Target, a cytoplasmic protein from Actinomycetota: MHLQPDEVKKSVTRLKRAHGQLAGVIRMLEEGNECDQAIMQLAAVSKALDKAGYSIIVTGMKKCFAEGEGASSIDEEKLEKLFLSLS

Starting design, a 92-residue minibinder: NHHKRKKKLKKALKELKKIVAKLKAILFLKLIRKIKRVMEVGEELKKKHHHHHKKIVKMVDKEIDDIVDEFDDVIEDLDDVIEDAEKIVKNN

The predicted pose of the binder on its target:
């Protein structure tokens, strides 16, 4: 399955935001900022990445439906395992 | 006994995080199943109204977005529960 750029725009926007936040964490650590502050922002990056991840999974499901693939083609256990790998 | 109380709170926080992680996985599986049910309804509508495929795809797309928004809200609530528990541990 190939996702087109317009199909993943929301997910890519979330990833770009997380990338910027991660750059901020790197700067805090390089400048010797407080560990707690850097960890808090890193936790926010992790949550943003999780959201982007399941957004991609849902985009794939939508494309399956739009292209006429049946709901039976969706492997629930495979997607659950992918979600757990994001956590 | 401040030290013993904080140790009990940290242990409780660790258990809470494990429960929340398991709950997130259960909720995600329910999300997937809900989306599959919406797709099944959409396939039935396509069979009955084959001249309206694009309209049906758009309706299904929107319903799935609404379902994901509800899931996003629940995940955020669970994250808030963890954040609140972390504040309790920090303040004791």
């Amino acid at each position: 399955m190939h996702l087109q750029p317009d199909e993943v725009k929301k997910s890519v926007t979330r990833l770009k935001r997380a990338h910027g936040q991660l750059a901020g964490v790197i700067r805090m650590l390089e400048e010797g900022n407080e560990c707690d502050q850097a960890i808090m922002q890193l936790a926010a990056v992790s949550k943003a990445l999780d959201k982007a991840g399941y957004s991609i999974i849902v985009t794939g499901m939508k494309k399956c439906f739009a292209e006429g693939e049946g709901a039976s083609s969706i492997d629930e256990e495979k997607l659950e395992k992918l979600f757990l790998s994001l956590s | 006994n401040h030290h013993k109380r904080k140790k009990k709170l940290k242990k409780a926080l660790k258990e809470l995080k494990k429960i929340v992680a398991k709950l997130k996985a259960i909720l995600f599986l329910k999300l997937i199943r809900k989306i599959k049910r919406v797709m099944e309804v959409g396939e039935e509508l396509k069979k009955k109204h084959h001249h309206h495929h694009k309209k049906i795809v758009k309706m299904v797309d929107k319903e799935i977005d609404d379902i994901v928004d509800e899931f996003d809200d629940v995940i955020e609530d669970l994250d808030d529960v963890i954040e609140d528990a972390e504040k309790i541990v920090k303040n004791n």

The site was largely helical, with a hydrophobic surface formed by target Tyr54, Ile57, Val58, Met61, Phe65, Ile74, Leu79 and Phe83 and charged groups at target Lys47, Lys62 and Glu76. Binder helix 1 brought mainly nonpolar and basic side chains to it, and helix 2 nonpolar and acidic ones. All structures and binding outcomes described here came from computation, not experiment.

The starting sequence served as the working design, and F28Y+I32W scored far below it. Binder Phe28 had rested against target Ile57, Leu79, Glu80 and Phe83, and binder Ile32 against target Met61 and Leu79. The new complex could not be modelled reliably, so crowding of this nonpolar patch by a hydroxyl and a bulky indole was only a possible cause.

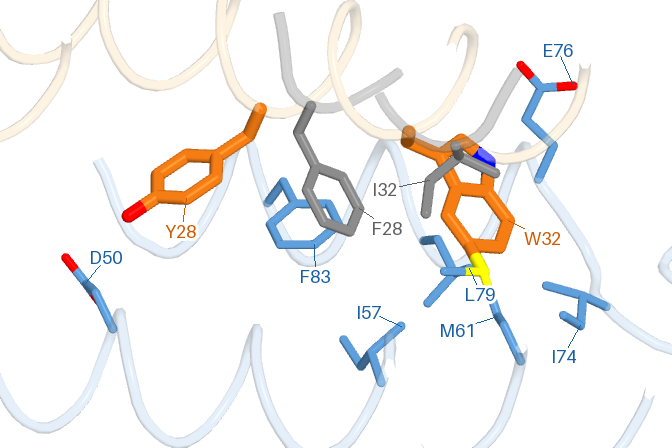
F28Y+I32W near target Ile57, Met61, Leu79 and Phe83, with old side chains in gray, new ones in orange and target residues in blue. The close-ups each come from a single predicted structure, whose polar contacts are dashed; the description keeps to bonds found in a majority of the models.

With I32F+K36G, predicted binding was weaker. Binder Lys36 had lain along target Ala71, Ile74 and Glu76, with a hydrogen bond to the Ile74 backbone and a salt bridge to Glu76. Glycine has no side chain to do this and tends to destabilize helices, but the binder's placement was uncertain, and the larger ring at position 32 may also have contributed.

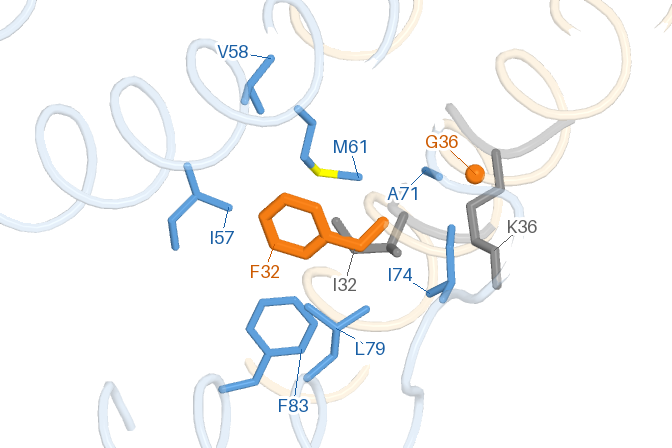
I32F+K36G among target Met61, Ala71, Ile74 and Leu79.

K10L+A25Y+I32V+D79N scored below the working design. Binder Lys10 had made no lasting contact, whereas binder Ala25 had touched target Leu84 and binder Asp79 target Lys47. The swaps enlarged position 25, shortened position 32 and removed a negative charge beside that lysine, but there was no dependable structure to show which mattered.

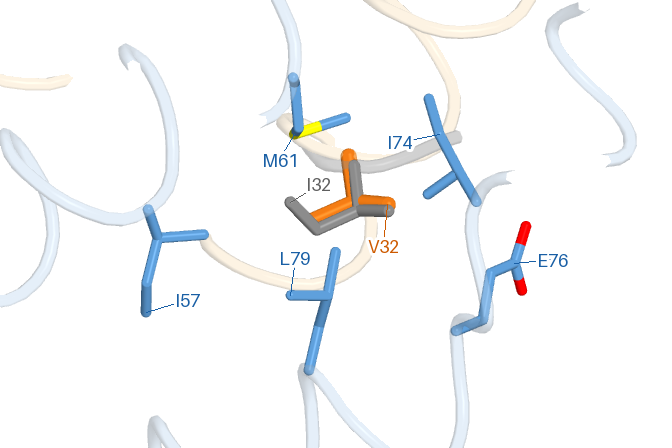
I32V with target Ile57, Met61, Ile74 and Leu79.

The modelled interaction got much weaker with I32V+F71K. Binder Phe71, on helix 2, had met the rings of target Tyr54 and Phe83. A charged lysine would plausibly suit those aromatic neighbors poorly, although the new contacts could not be established.

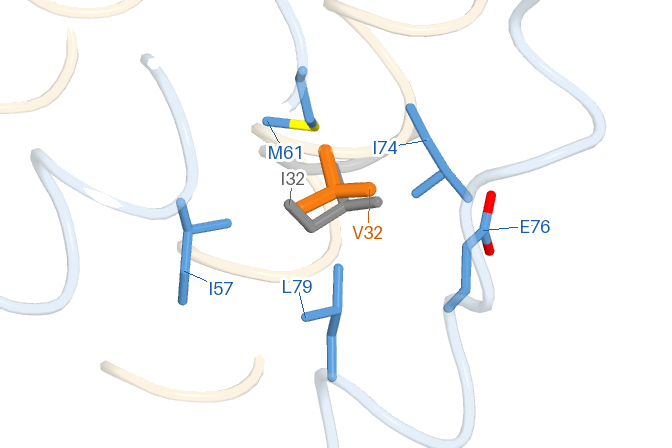
I32V beside target Met61, Glu76 and Leu79.

I32V+M39F+V68A+D79N was expected to be a weaker binder. Binder Met39 had fitted among target Phe65, Ala71 and Ile74, and binder Val68 had covered target Val58. A rigid ring may have fitted worse than flexible methionine, and alanine offered less nonpolar surface, but the model was too uncertain to confirm either idea.

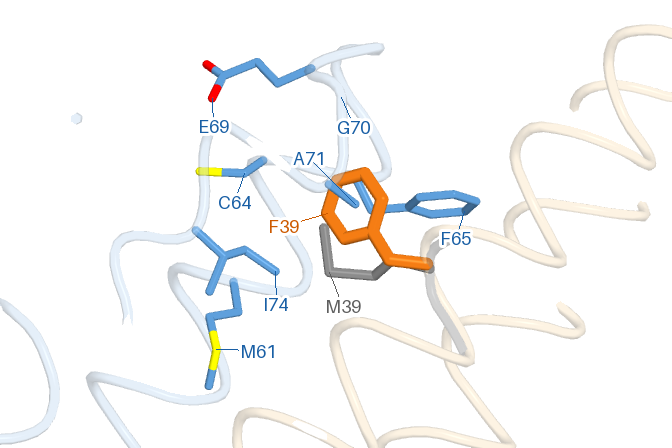
M39F near target Met61, Phe65, Ala71 and Ile74.

Predicted binding was also weaker for K36R+M39L+D61E+F71H. Binder Asp61 had formed a salt bridge with target Lys62, and the other swapped residues had all been in contact too. Charge or nonpolar character was kept except at position 71, so altered shapes or the more polar histidine could have been responsible; no trustworthy arrangement emerged to distinguish them.

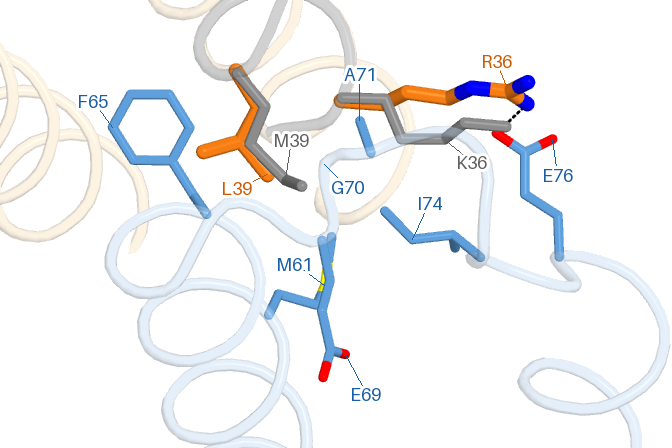
K36R+M39L with target Phe65, Ala71, Ile74 and Glu76.

R33A+K36E+G42S+K46S scored far below the working design. Binder Arg33 and Lys36 had both paired with target Glu76. Binder Lys46 had leaned on target Phe65 and hydrogen-bonded to its backbone, while binder Gly42 only grazed that residue. The new geometry was unresolved, but removing the positive charges near a target glutamate and adding a negative one probably turned attraction into repulsion.

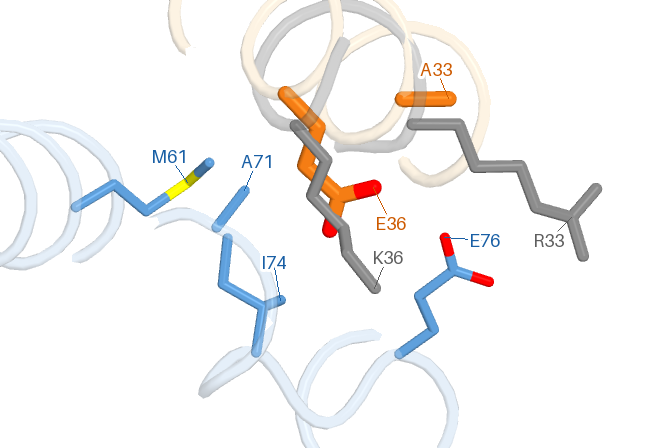
R33A+K36E near target Ala71, Ile74 and Glu76.

M39L+E43F weakened the modelled interaction. Binder Met39 and Glu43 had both bordered target Phe65. An extra aromatic ring might have seemed a good match there, but the pair gave no reliable complex, leaving the loss unexplained.

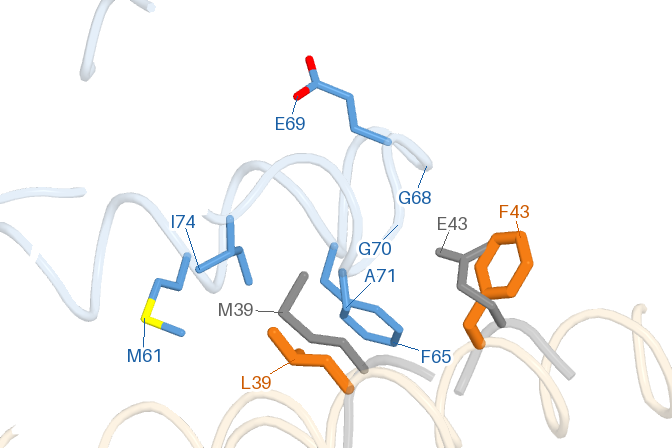
M39L+E43F around target Phe65, Gly70 and Ala71.

With L29M+E76D, predicted binding was stronger, and this became the working design. Binder Leu29 had scarcely reached target Glu76 and Glu80, whereas the longer methionine lay against both. On helix 2, the binder's own Glu76 had lacked a steady partner, and its replacement, Asp76, formed a salt bridge with target Lys51. Either gain may have outweighed the loss of the hydrogen bond from binder Lys36 to the target Ile74 backbone.

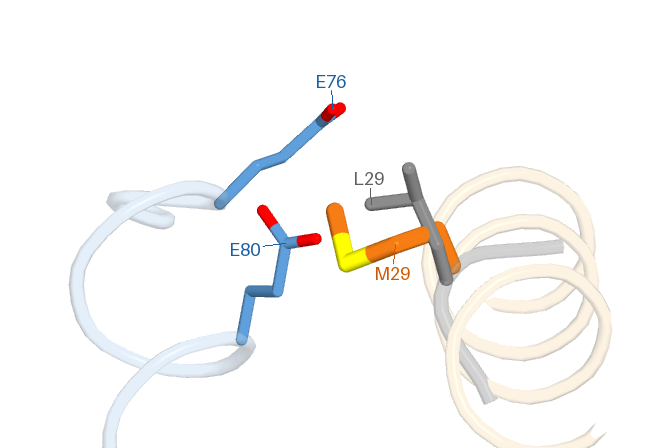
L29M beside target Glu76 and Glu80.

K46I+D65E+F71I+I75R scored far below the new working design. Binder Ile46 lost the backbone hydrogen bond and most of the contact with target Phe65, and binder Ile71 hardly reached target Tyr54. Binder Glu65 kept the salt bridge to target Lys62, while binder Arg75 gained one to target Asp50 and, with binder Leu31, contacted Tyr54. The losses at positions 46 and 71, along with looser packing on target Lys62 and Phe83, apparently counted for more.

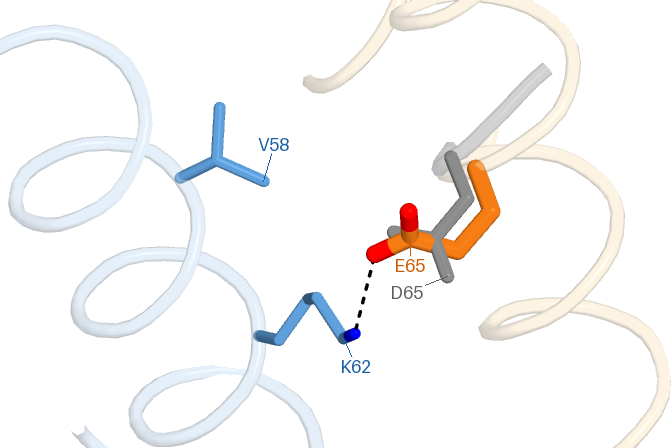
D65E with target Val58 and Lys62.

A25Y+I32V was expected to bind more weakly. Where alanine had made only marginal contact, binder Tyr25 lay against target Glu80 and Phe83 and hydrogen-bonded to Glu80. Binder Val32 still met target Met61 and Leu79. The cost may have arisen elsewhere: binder Lys24 drew back from target Phe83, and hydrogen bonds were lost from binder Lys46 to target Phe65 and from binder Asp72 to target Tyr54.

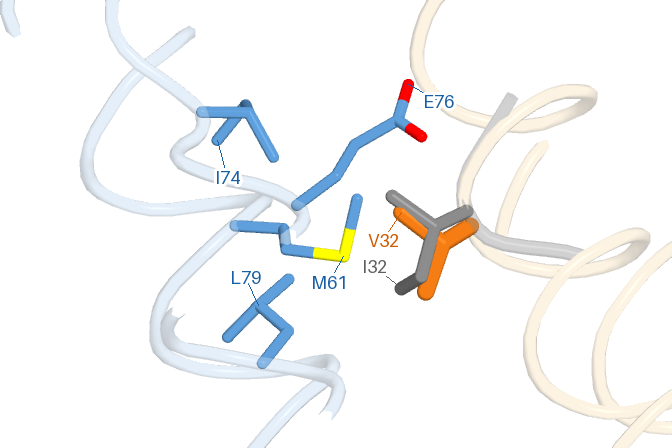
I32V among target Met61, Ile74 and Leu79.

For M39I+E83D, the modelled interaction got weaker. Binder Ile39 retained target Phe65 and Ala71 but exchanged Ile74 for Gly70, and binder Asp83 preserved the salt bridge to target Lys47. Binder Glu40 replaced binder Lys36 against target Ala71, and binder Lys24 lost its packing with target Phe83. These small rearrangements did not clearly explain the result.

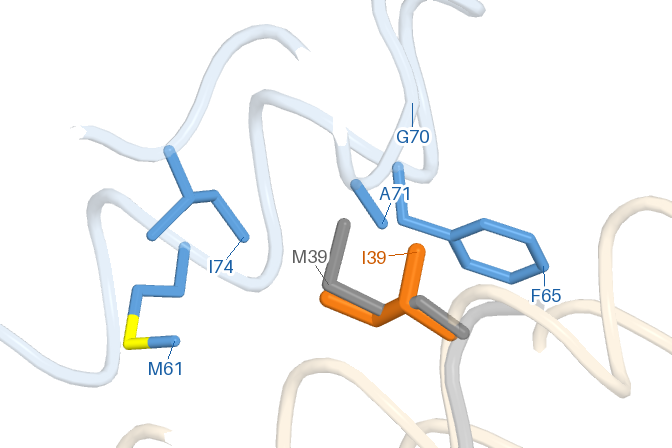
M39I near target Phe65, Gly70, Ala71 and Ile74.

A25Y+M39I+E43D+D72N scored far above the working design and took its place. Binder Tyr25 hydrogen-bonded to target Glu80 and covered Glu80, Phe83 and Leu84. Binder Ile39 reached target Met61 as well as Phe65, Gly70 and Ala71. Binder Asp43 kept a hydrogen bond to the target Ala71 backbone while leaving Gly70, and binder Asn72 gave up target Tyr54 for contact with Lys51. Elsewhere, binder Lys36 regained its bond to the target Ile74 backbone and binder Glu40 met target Ala71, although binder Lys24 and Met29 lost packing with target Phe83 and Glu76, respectively.

A25Y and M39I had each appeared in a design that scored lower. The gain therefore probably depended on their combination or on the swaps at positions 43 and 72, and no single swap could be credited.

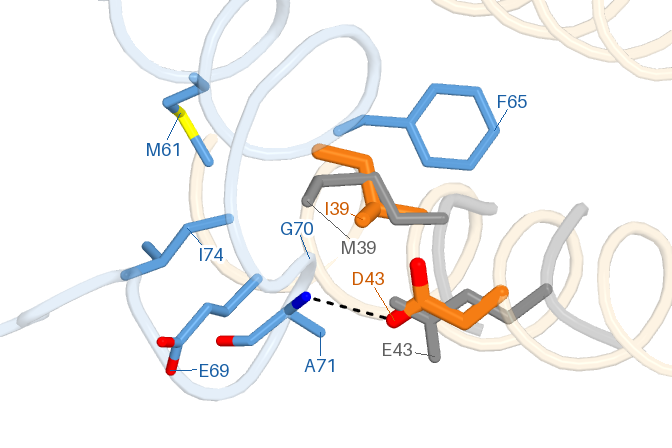
M39I+E43D with target Met61, Phe65, Gly70 and Ala71.

On this background, K36R+D65R made predicted binding weaker. Binder Arg36 still paired with target Glu76, but its backbone hydrogen-bond partner changed from target Ile74 to Ala71. Binder Arg65 lost the salt bridge to target Lys62 and only brushed target Lys10 and Lys62, and binder Asp61 no longer packed against Lys62. Reversing a charge beside these lysines was the likelier cause, though it was not tested alone.

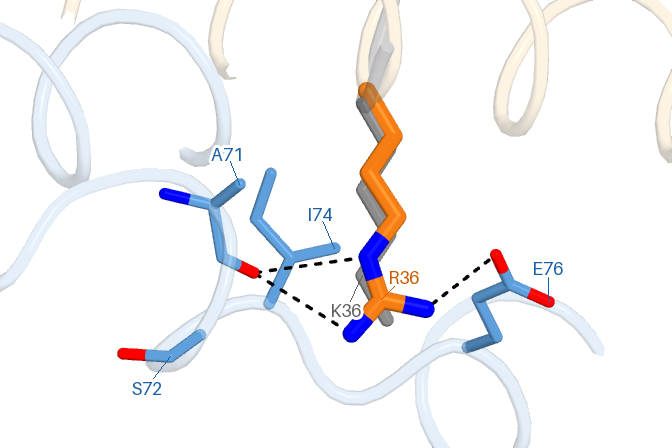
K36R beside target Ala71, Ile74 and Glu76.

K24I+E40L+D61Q+K90Y scored below the working design. Binder Ile24 made fuller contact with target Phe83, and binder Leu40 stayed on target Ala71. However, binder Gln61 touched target Lys62 without a salt bridge, and binder Tyr90 lost the one that Lys90 had made to target Asp36. The added nonpolar contact seemingly did not repay the missing charge pairs.

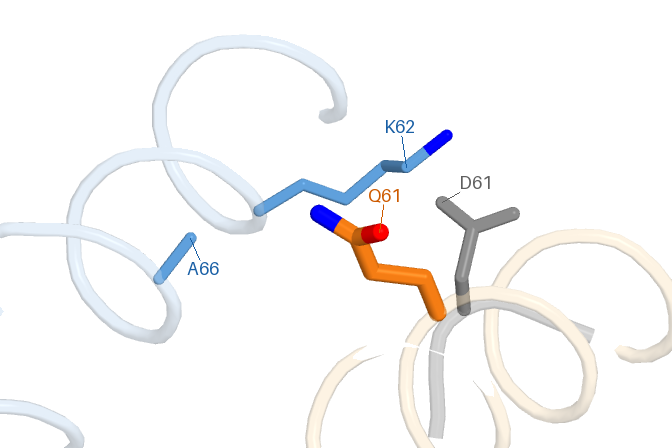
D61Q with target Lys62 and Ala66.

I32V+E83D left predicted binding essentially unchanged and was not carried forward. Binder Val32 met target Met61 and Leu79 as isoleucine had, and binder Asp83 turned a marginal contact with target Lys47 into a salt bridge. Unless the two effects cancelled, valine was tolerated here, which cautioned against blaming it for the earlier losses.

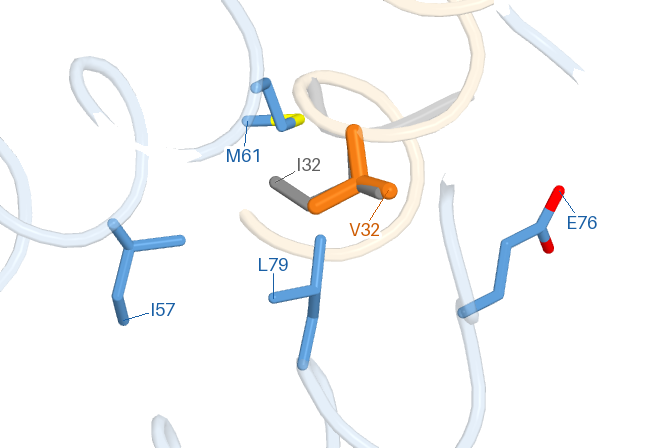
I32V near target Ile57, Met61 and Leu79.

K10L+D66E scored about level with the working design, which was retained. Neither binder position had a persistent target contact before or after, consistent with the lack of effect.

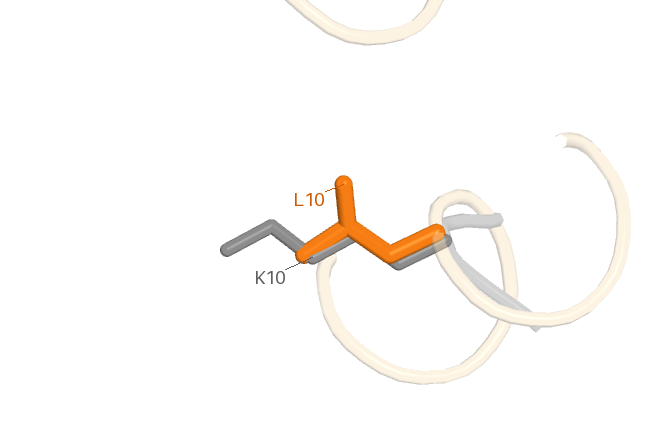
K10L, with no target residue close enough to be drawn.

With F28Y+F71G, the modelled interaction got much weaker. Binder Phe28 had contacted target Ile57 and Phe83, and binder Phe71 target Tyr54, but neither replacement held a steady contact. The binder shifted, separating its Tyr25 from target Phe83, its Asn72 from target Lys51 and its Lys90 from target Asp36. This suggested that one or both phenylalanines helped set its position on the target.

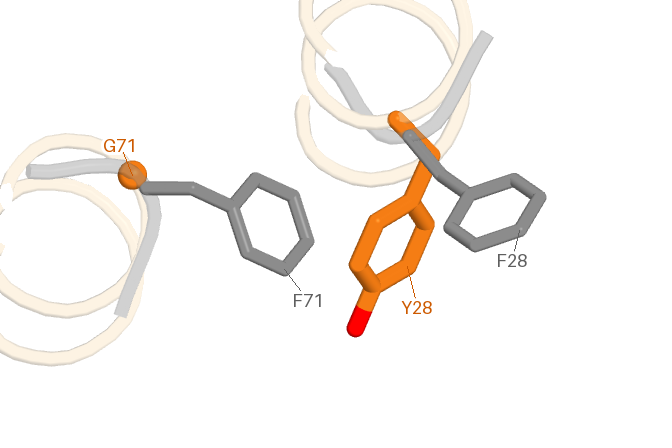
F28Y+F71G, with the old binder laid onto the new pose and no target residue near enough to be drawn.

The best design overall carried A25Y+L29M+M39I+E43D+D72N+E76D. It scored far above the start, and its interface was predicted with confidence.

Final design: NHHKRKKKLKKALKELKKIVAKLKYILFMKLIRKIKRVIEVGDELKKKHHHHHKKIVKMVDKEIDDIVDEFNDVIDDLDDVIEDAEKIVKNN

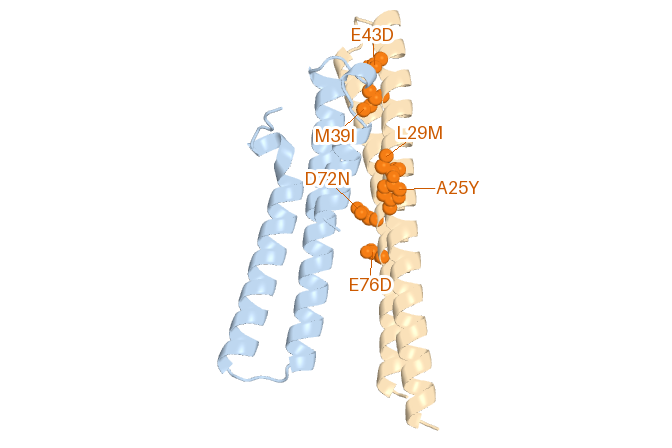
The whole final complex, with the target in pale blue, the binder in pale orange and side chains that differ from the start as orange spheres.

The predictions favored a nonpolar core on the binder face: Phe28 against target Ile57 and Phe83, isoleucine or perhaps valine at position 32 against target Met61 and Leu79, Ile35 and Val68 around target Val58, and Phe71 against target Tyr54. Around this core they favored complementary charges, with binder Arg33 and Lys36 at target Glu76, binder Asp61 and Asp65 at target Lys62, and binder Lys90 at target Asp36. Binder Lys36, Asp43 and Lys46 supplied hydrogen bonds to the target backbone.

The predicted gains came in groups. One paired binder Met29 at target Glu80 with binder Asp76 at target Lys51. The other combined binder Tyr25 over target Glu80, Phe83 and Leu84 with binder Ile39 beside target Met61 and Phe65, accompanied by binder Asp43 and Asn72. The predictions disfavored designs that replaced binder Phe28 or Phe71, put an aromatic ring at position 32, removed Lys46, or neutralized or reversed the charges facing target Lys62 and Glu76. Because every design carried several swaps, these preferences were inferred from combinations and not established for single residues.